Designing a nanobody against a Burkholderiales transcriptional regulator

The target is a transcriptional regulator from Burkholderiales bacteria, possibly just one domain of the full protein.

Target sequence: MNEHPVEKAAALLGGYKALADRLGVSKSAVHQWKAEGRQVPPEHCPEIERLTLGAVRCEELNDKVDWAFVRRAGGQIPPCDEESVGGVPSPPK

The site joins two helical stretches of the target, A11 to L13 and R50 to T52, with the loop residues G14, L53, G54 and A55. The binder is a nanobody of 113 residues.

Starting sequence: QVQLQESGGGLVQAGGSLRLSCAASGNPVENLNTGWYRQAPGKEREFVAAIFSNGATSYADSVKGRFTISRDNAKNTVYLQMNSLKPEDTAVYYCASDAGRYWGQGTQVTVSS

In silico complex, binder last:
């Protein structure tokens, strides 16, 4: 019953083309991330989480990265959570 | 430069209902992706629900079937209808938009048993 997290992200953001355009990749690449044995590349996961307001999380998109460490470290890899839940950036000063 | 202001929080008995409002200014709410988050004392802020400009919605599993997010474009406001409230729902609730660029001040919801 659970849909693929890429499919969920696309539906929330207005379709596969809309998601692909926001990420700067082809629609075909986004579809291919759903294939058996494939996952969203780590560099795209934080942006998907941010765009979906945390409805789709990095951990759902890619299980090869220690996202708990990335969230604590705060910046060596693009953070899924820039000091807030769901990849929402901290308010500017 | 969007400003968000939450309201509608308060004290309610378990099983009760509240409706939170997130009034936006500076941009039409129908052009925003708006989310509700909550933070209980000593816990990390967690996602509750979101409504996207295309009308799509998403909910955390812990609130599905009990909470409903909606918006009223004429009032430029996003609502979170919270039914069947539980003590575990006690938290400060925040709205945020534009991928977290804009945040409200928070509104306290306290559910007594």
């Amino acid at each position: 019953m659970n849909e693929h997290p890429v499919e969920k992200a696309a539906a929330l953001l207005g379709g596969y083309k809309a998601l692909a355009d926001r990420l700067g990749v082809s629609k075909s690449a986004v579809h291919q991330w759903k294939a058996e044995g494939r996952q969203v590349p780590p560099e795209h996961c934080p942006e998907i989480e941010r765009l979906t307001l945390g409805a789709v999380r990095c951990e759902e998109l890619n299980d090869k990265v220690d996202w708990a460490f990335v969230r604590r470290a705060g910046g060596q890899i693009p953070p899924c959570d820039e000091e807030s839940v769901g990849g929402v950036p901290s308010p500017p000063k | 430069q969007v400003q968000l202001q939450e309201s509608g929080g308060g004290l309610v008995q378990a099983g009760g209902s509240l409706r939170l409002s997130c009034a936006a200014s500076g941009n039409p709410v129908e052009n925003l992706n708006t989310g509700w988050y909550r933070q209980a004392p000593g816990k990390e802020r967690e996602f509750v629900a979101a409504i996207f400009s295309n009308g799509a919605t998403s909910y955390a599993d812990s609130v599905k079937g009990r909470f409903t997010i909606s918006r009223d474009n004429a009032k430029n406001t996003v609502y979170l209808q919270m039914n069947s409230l539980k003590p575990e729902d006690t938290a400060v609730y925040y709205c945020a938009s534009d991928a977290g660029r804009y945040w409200g001040q928070g509104t306290q919801v306290t559910v007594s048993s």

Numbering runs sequentially along each chain and follows no antibody scheme. All structures and outcomes here are computed, and none has been checked by experiment. Each design makes one or two swaps in the parent, meaning the best sequence so far.

Design 1 makes the swap T34N in the binder's CDR1 loop, where the threonine grazes target L53. Computed binding goes down. The asparagine grazes L53 too, so the contacts do not explain the loss.

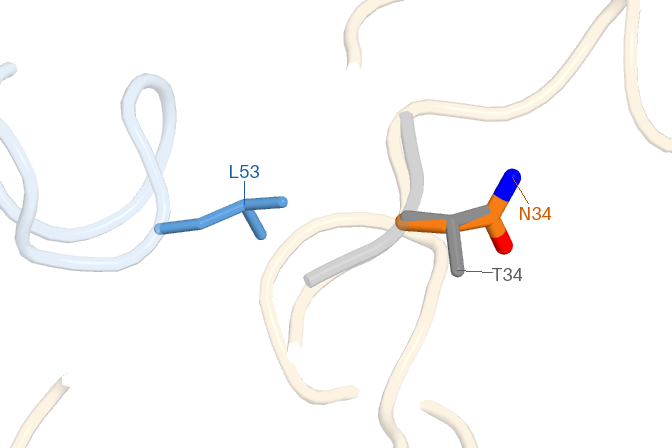
T34N beside target L53, with the old side chain in gray, the new one in orange and the target in blue. Dashes in these pictures mark polar contacts in a single prediction; a bond that most other predictions lack is treated as absent in the text.

Design 2 tries F52I in CDR2, where the phenylalanine lies against target L12, L13, T52 and L53. Predicted affinity is much lower, and no reliable bound pose emerges. The flat ring bridges both stretches of the site, which a smaller, branched side chain probably cannot do.

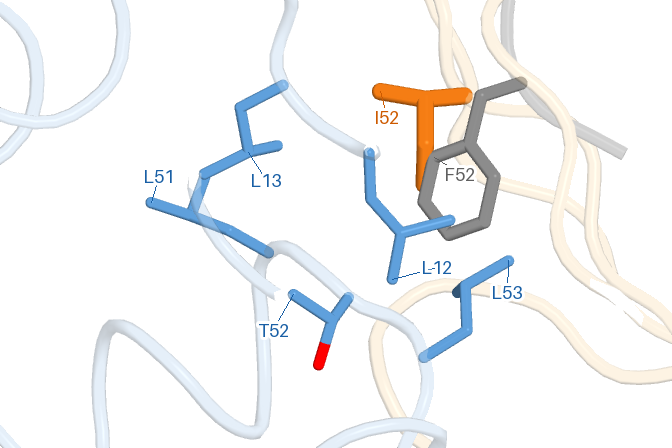
F52I among target L12, L13, L51, T52 and L53.

Design 3, F52I/N54D, replaces the same ring along with an asparagine that hydrogen bonds to the backbone of target A11. It underperforms badly in silico, with no dependable pose. F52I alone causes a large loss, so the aspartate's effect cannot be read.

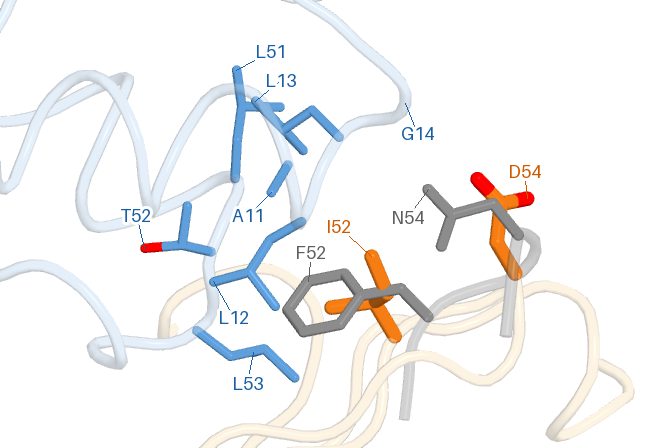
F52I/N54D with target A11 to G14 and L51 to L53.

Design 4, F52I/G100P, pairs the ring swap with a change to a CDR3 glycine that brushes target P89. The pair is computed to be strongly unfavorable. The binder's placement is again uncertain, and proline evidently does not make up for the missing ring.

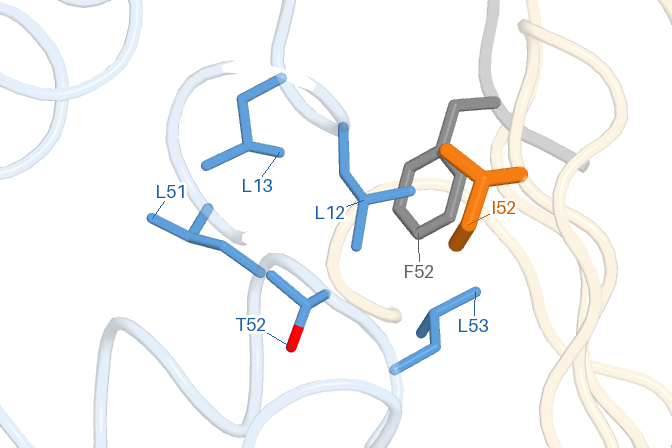
The F52I swap of this pair, with target L12, L13 and L51 to L53.

Design 5 is N33Q/R101H. Binder N33 rests against target L53, while R101 skims target P92. Computed binding goes down, and the model cannot settle on a pose. The longer glutamine may fit poorly beside L53, but either swap could be responsible.

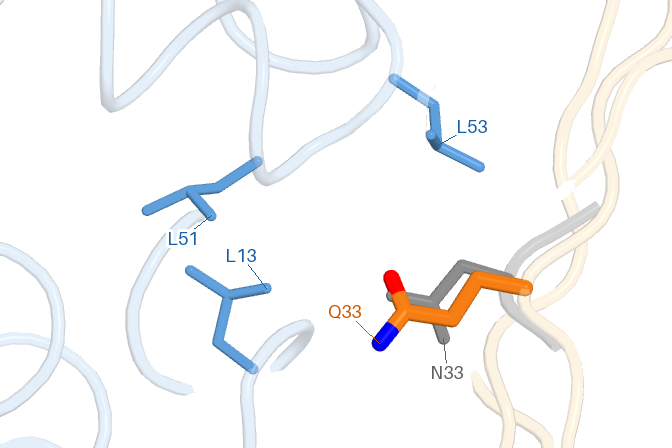
N33Q near target L13, L51 and L53.

Design 6, N54G/A99S, changes the asparagine bonded to target A11 and a CDR3 alanine lying against target R50. Predicted affinity is about the same, and the parent stays. In a shifted pose, S99 keeps the R50 contact and adds a hydrogen bond to its backbone. Binder G54 has no lasting contact, and binder Y37 loses touch with target V88. Gains and losses may cancel.

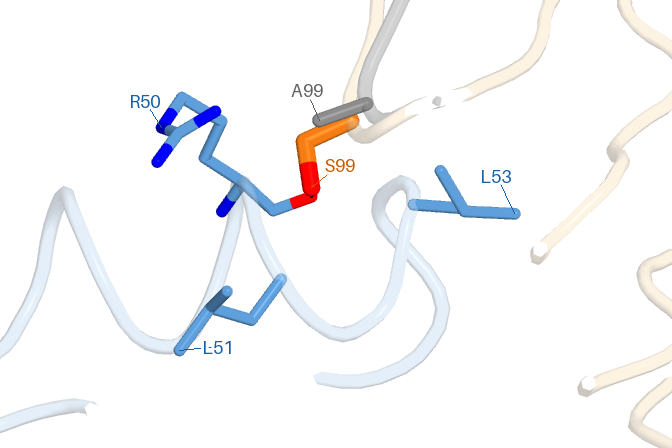
A99S with target R50, L51 and L53.

Design 7, N33F/F52W, enlarges two side chains that meet target L53, one of them the bridging ring. Computed binding goes down sharply, leaving no trustworthy pose. Crowding around L53 is a plausible cause, though neither swap is tested alone.

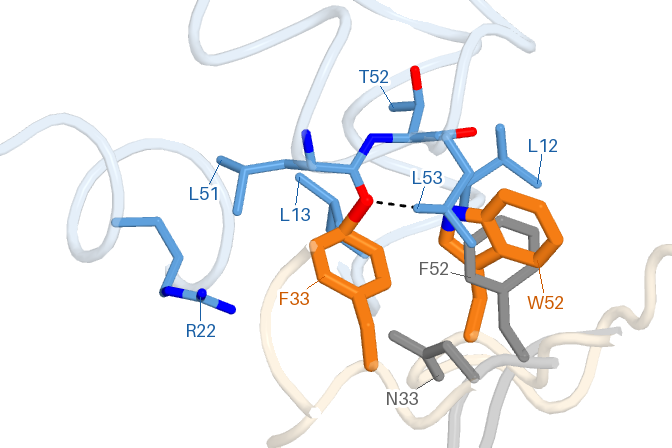
N33F/F52W with target L12, L13, R22 and L51 to L53.

Design 8, N33D/G100R, puts charges in place of the asparagine on target L53 and the glycine near target P89. It outperforms the starting sequence in silico and becomes the parent. D33 still rests on L53, and R100 lightly touches target E49, R50 and L53, although binder N54 loses its bond to target A11. The arginine may help through its reach or its attraction to E49, but the aspartate could also contribute.

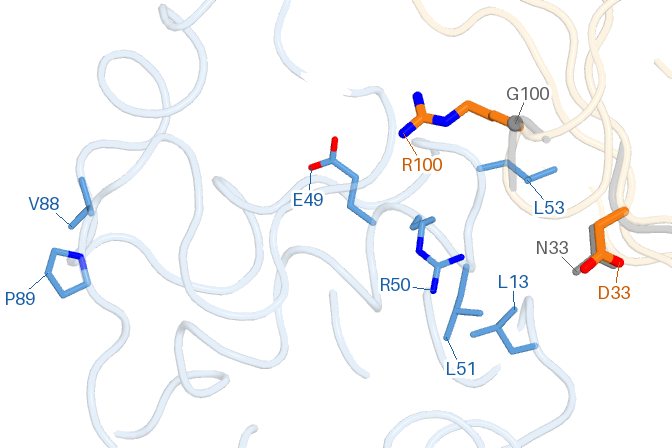
N33D/G100R with target L13, E49, R50, L51, L53, V88 and P89.

Design 9, A50D/A56S, changes two CDR2 alanines that sit against target L53 and L12, respectively. Predicted affinity is far lower, with no convincing pose. Burying a charge against leucine is costly, which makes A50D the likelier culprit, although the serine also brings a polar group to a greasy surface.

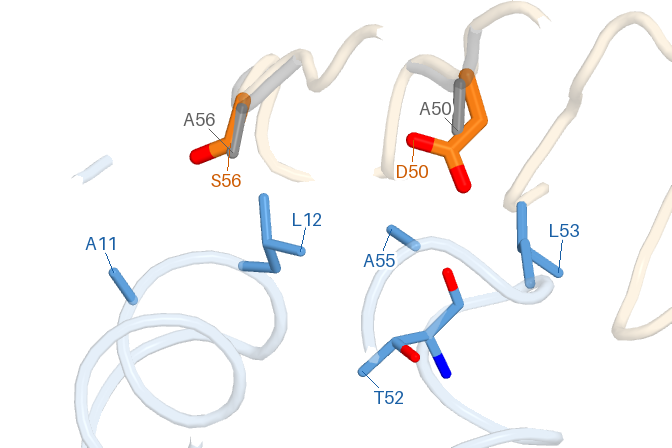
A50D/A56S with target A11, L12, T52, L53 and A55.

Design 10, T34E/F52L, replaces the threonine grazing target L53 and the ring spanning the site. This is computed to be highly unfavorable, and the bound arrangement is unresolved. Leucine, like isoleucine, may be a poor substitute for the ring, but the new charge could hurt too.

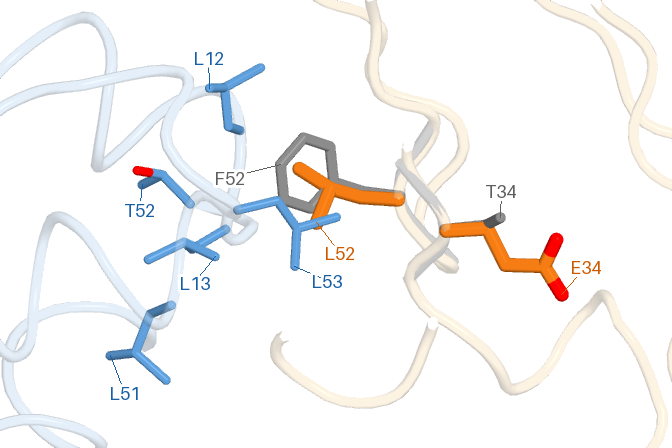
T34E/F52L with target L12, L13 and L51 to L53.

Design 11 is G35S/R100E. Binder G35 just reaches target L53, and R100 brushes target E49, R50 and L53. Computed binding goes down steeply, and no pose can be trusted. Glutamate might be repelled by E49, or serine might need room that glycine leaves free.

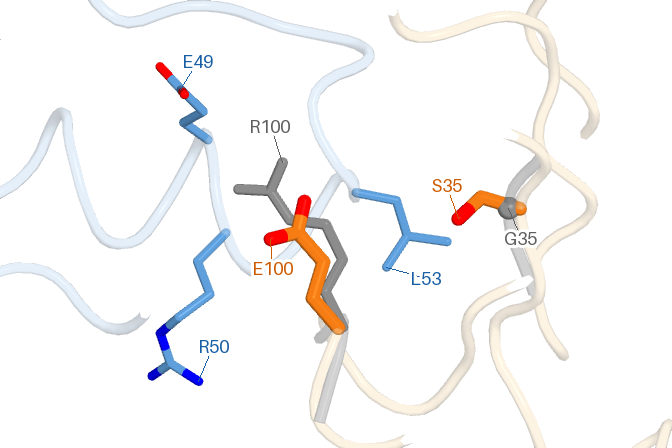
G35S/R100E near target E49, R50 and L53.

Design 12, T34V/S58A, removes a hydroxyl from both the threonine near target L53 and a serine lying on target L12. Predicted affinity is higher, and both swaps carry forward. The pose shifts, with V34 still grazing L53 and A58 resting on L12. Less polar side chains probably suit these leucines, though the two contributions cannot be separated.

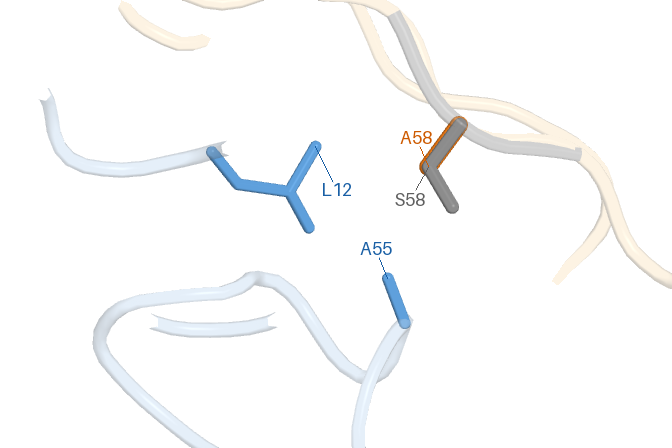
S58A beside target L12 and A55.

Design 13 makes the swap R100L, at an arginine that has no consistent target contact in the current parent. Computed binding goes up, making this the new parent. The pose adjusts, L100 settles against target R50 and L53, and binder A99 gains a contact with target L51. Leucine likely extends the hydrophobic interface over L53 and the carbon stem of R50.

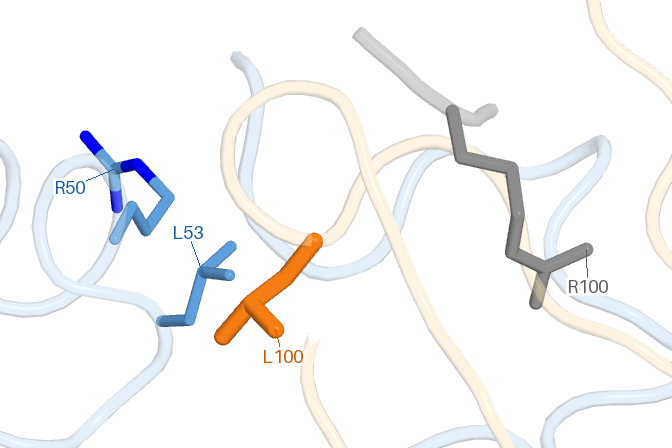
R100L beside target R50 and L53.

Design 14 tries A50M, at the alanine pressed against target L53. It underperforms the parent by a wide margin in silico and yields no reliable pose. Methionine is nonpolar, so the likely problem is space, which may have counted against aspartate here as well.

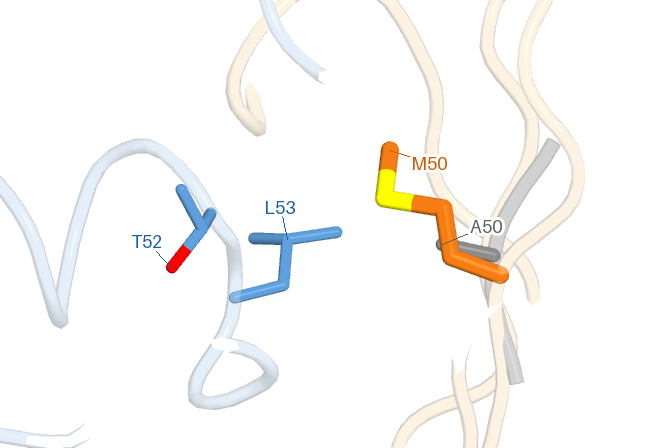
A50M beside target T52 and L53.

Design 15, V34I, adds a carbon to the valine that skims target L53. Computed binding is essentially unchanged, and the parent keeps its valine. The pose moves, but isoleucine makes the same glancing contact, so the extra bulk seems to find little use.

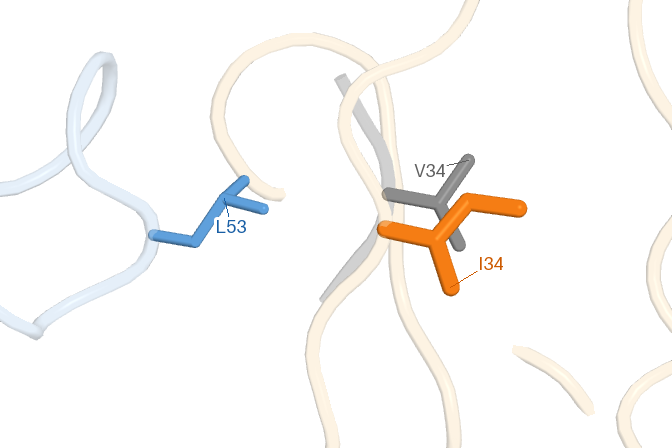
V34I beside target L53.

Design 16 is D33N/Y102L. In this parent, D33 lightly touches target L13, L51 and L53, while Y102 has no regular contact. Predicted affinity is lower. In a shifted pose, N33 lies against L53 and L102 stays unengaged, but binder A99 loses target R50 and L51, and L100 loses R50. A loosened CDR3 probably explains the drop, and either swap could cause it.

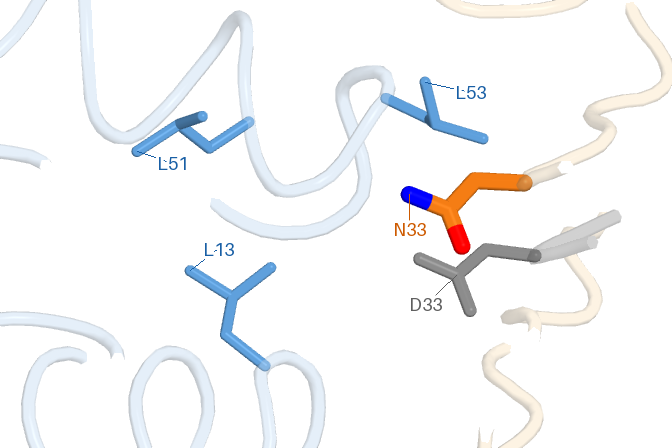
D33N near target L13, L51 and L53.

The best overall is design 13, which carries N33D/T34V/S58A/G100L relative to the start. Its computed binding is far better than that of the starting sequence, and its interface is predicted with confidence.

Final sequence: QVQLQESGGGLVQAGGSLRLSCAASGNPVENLDVGWYRQAPGKEREFVAAIFSNGATAYADSVKGRFTISRDNAKNTVYLQMNSLKPEDTAVYYCASDALRYWGQGTQVTVSS

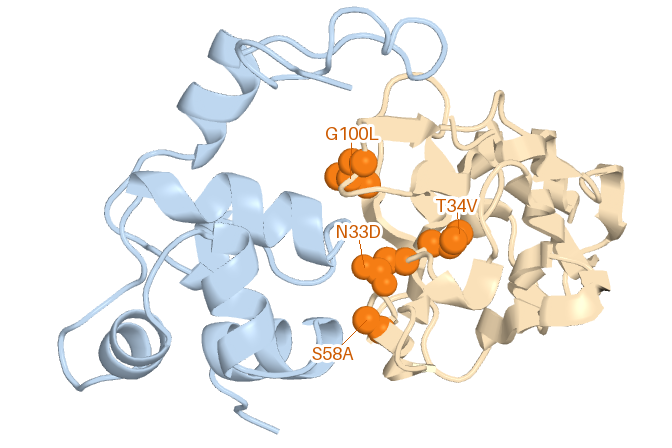
The final complex, with the target in pale blue, the binder in pale orange and the side chains that differ from the start as orange spheres.

The predictions favor a binder that fits a close, mostly nonpolar surface around target L53 and L12. Binder Y37, F47, A50, F52 and L100 surround L53. The framework residue Y37 also hydrogen bonds to its backbone, and F47 covers target G54 and A55, though neither is varied here. Binder A56 and A58 rest on target L12. Binder N54 bonds to the backbone of target A11 and L12 in the final model, but appears replaceable, at least alongside A99S.

On the binder, the favored choices are phenylalanine at 52 to span the site, a small alanine at 50, leucine at 100, and a small residue at 99 against target R50. Valine or isoleucine at 34, alanine at 58 and aspartate at 33 also suit the models, although their gains come from paired swaps. The predictions argue against replacing the ring at 52, adding bulk or charge at 50, and putting asparagine at 34. With less certainty, they also discourage larger residues at 33, glutamate at 34, and serine at 35 combined with glutamate at 100.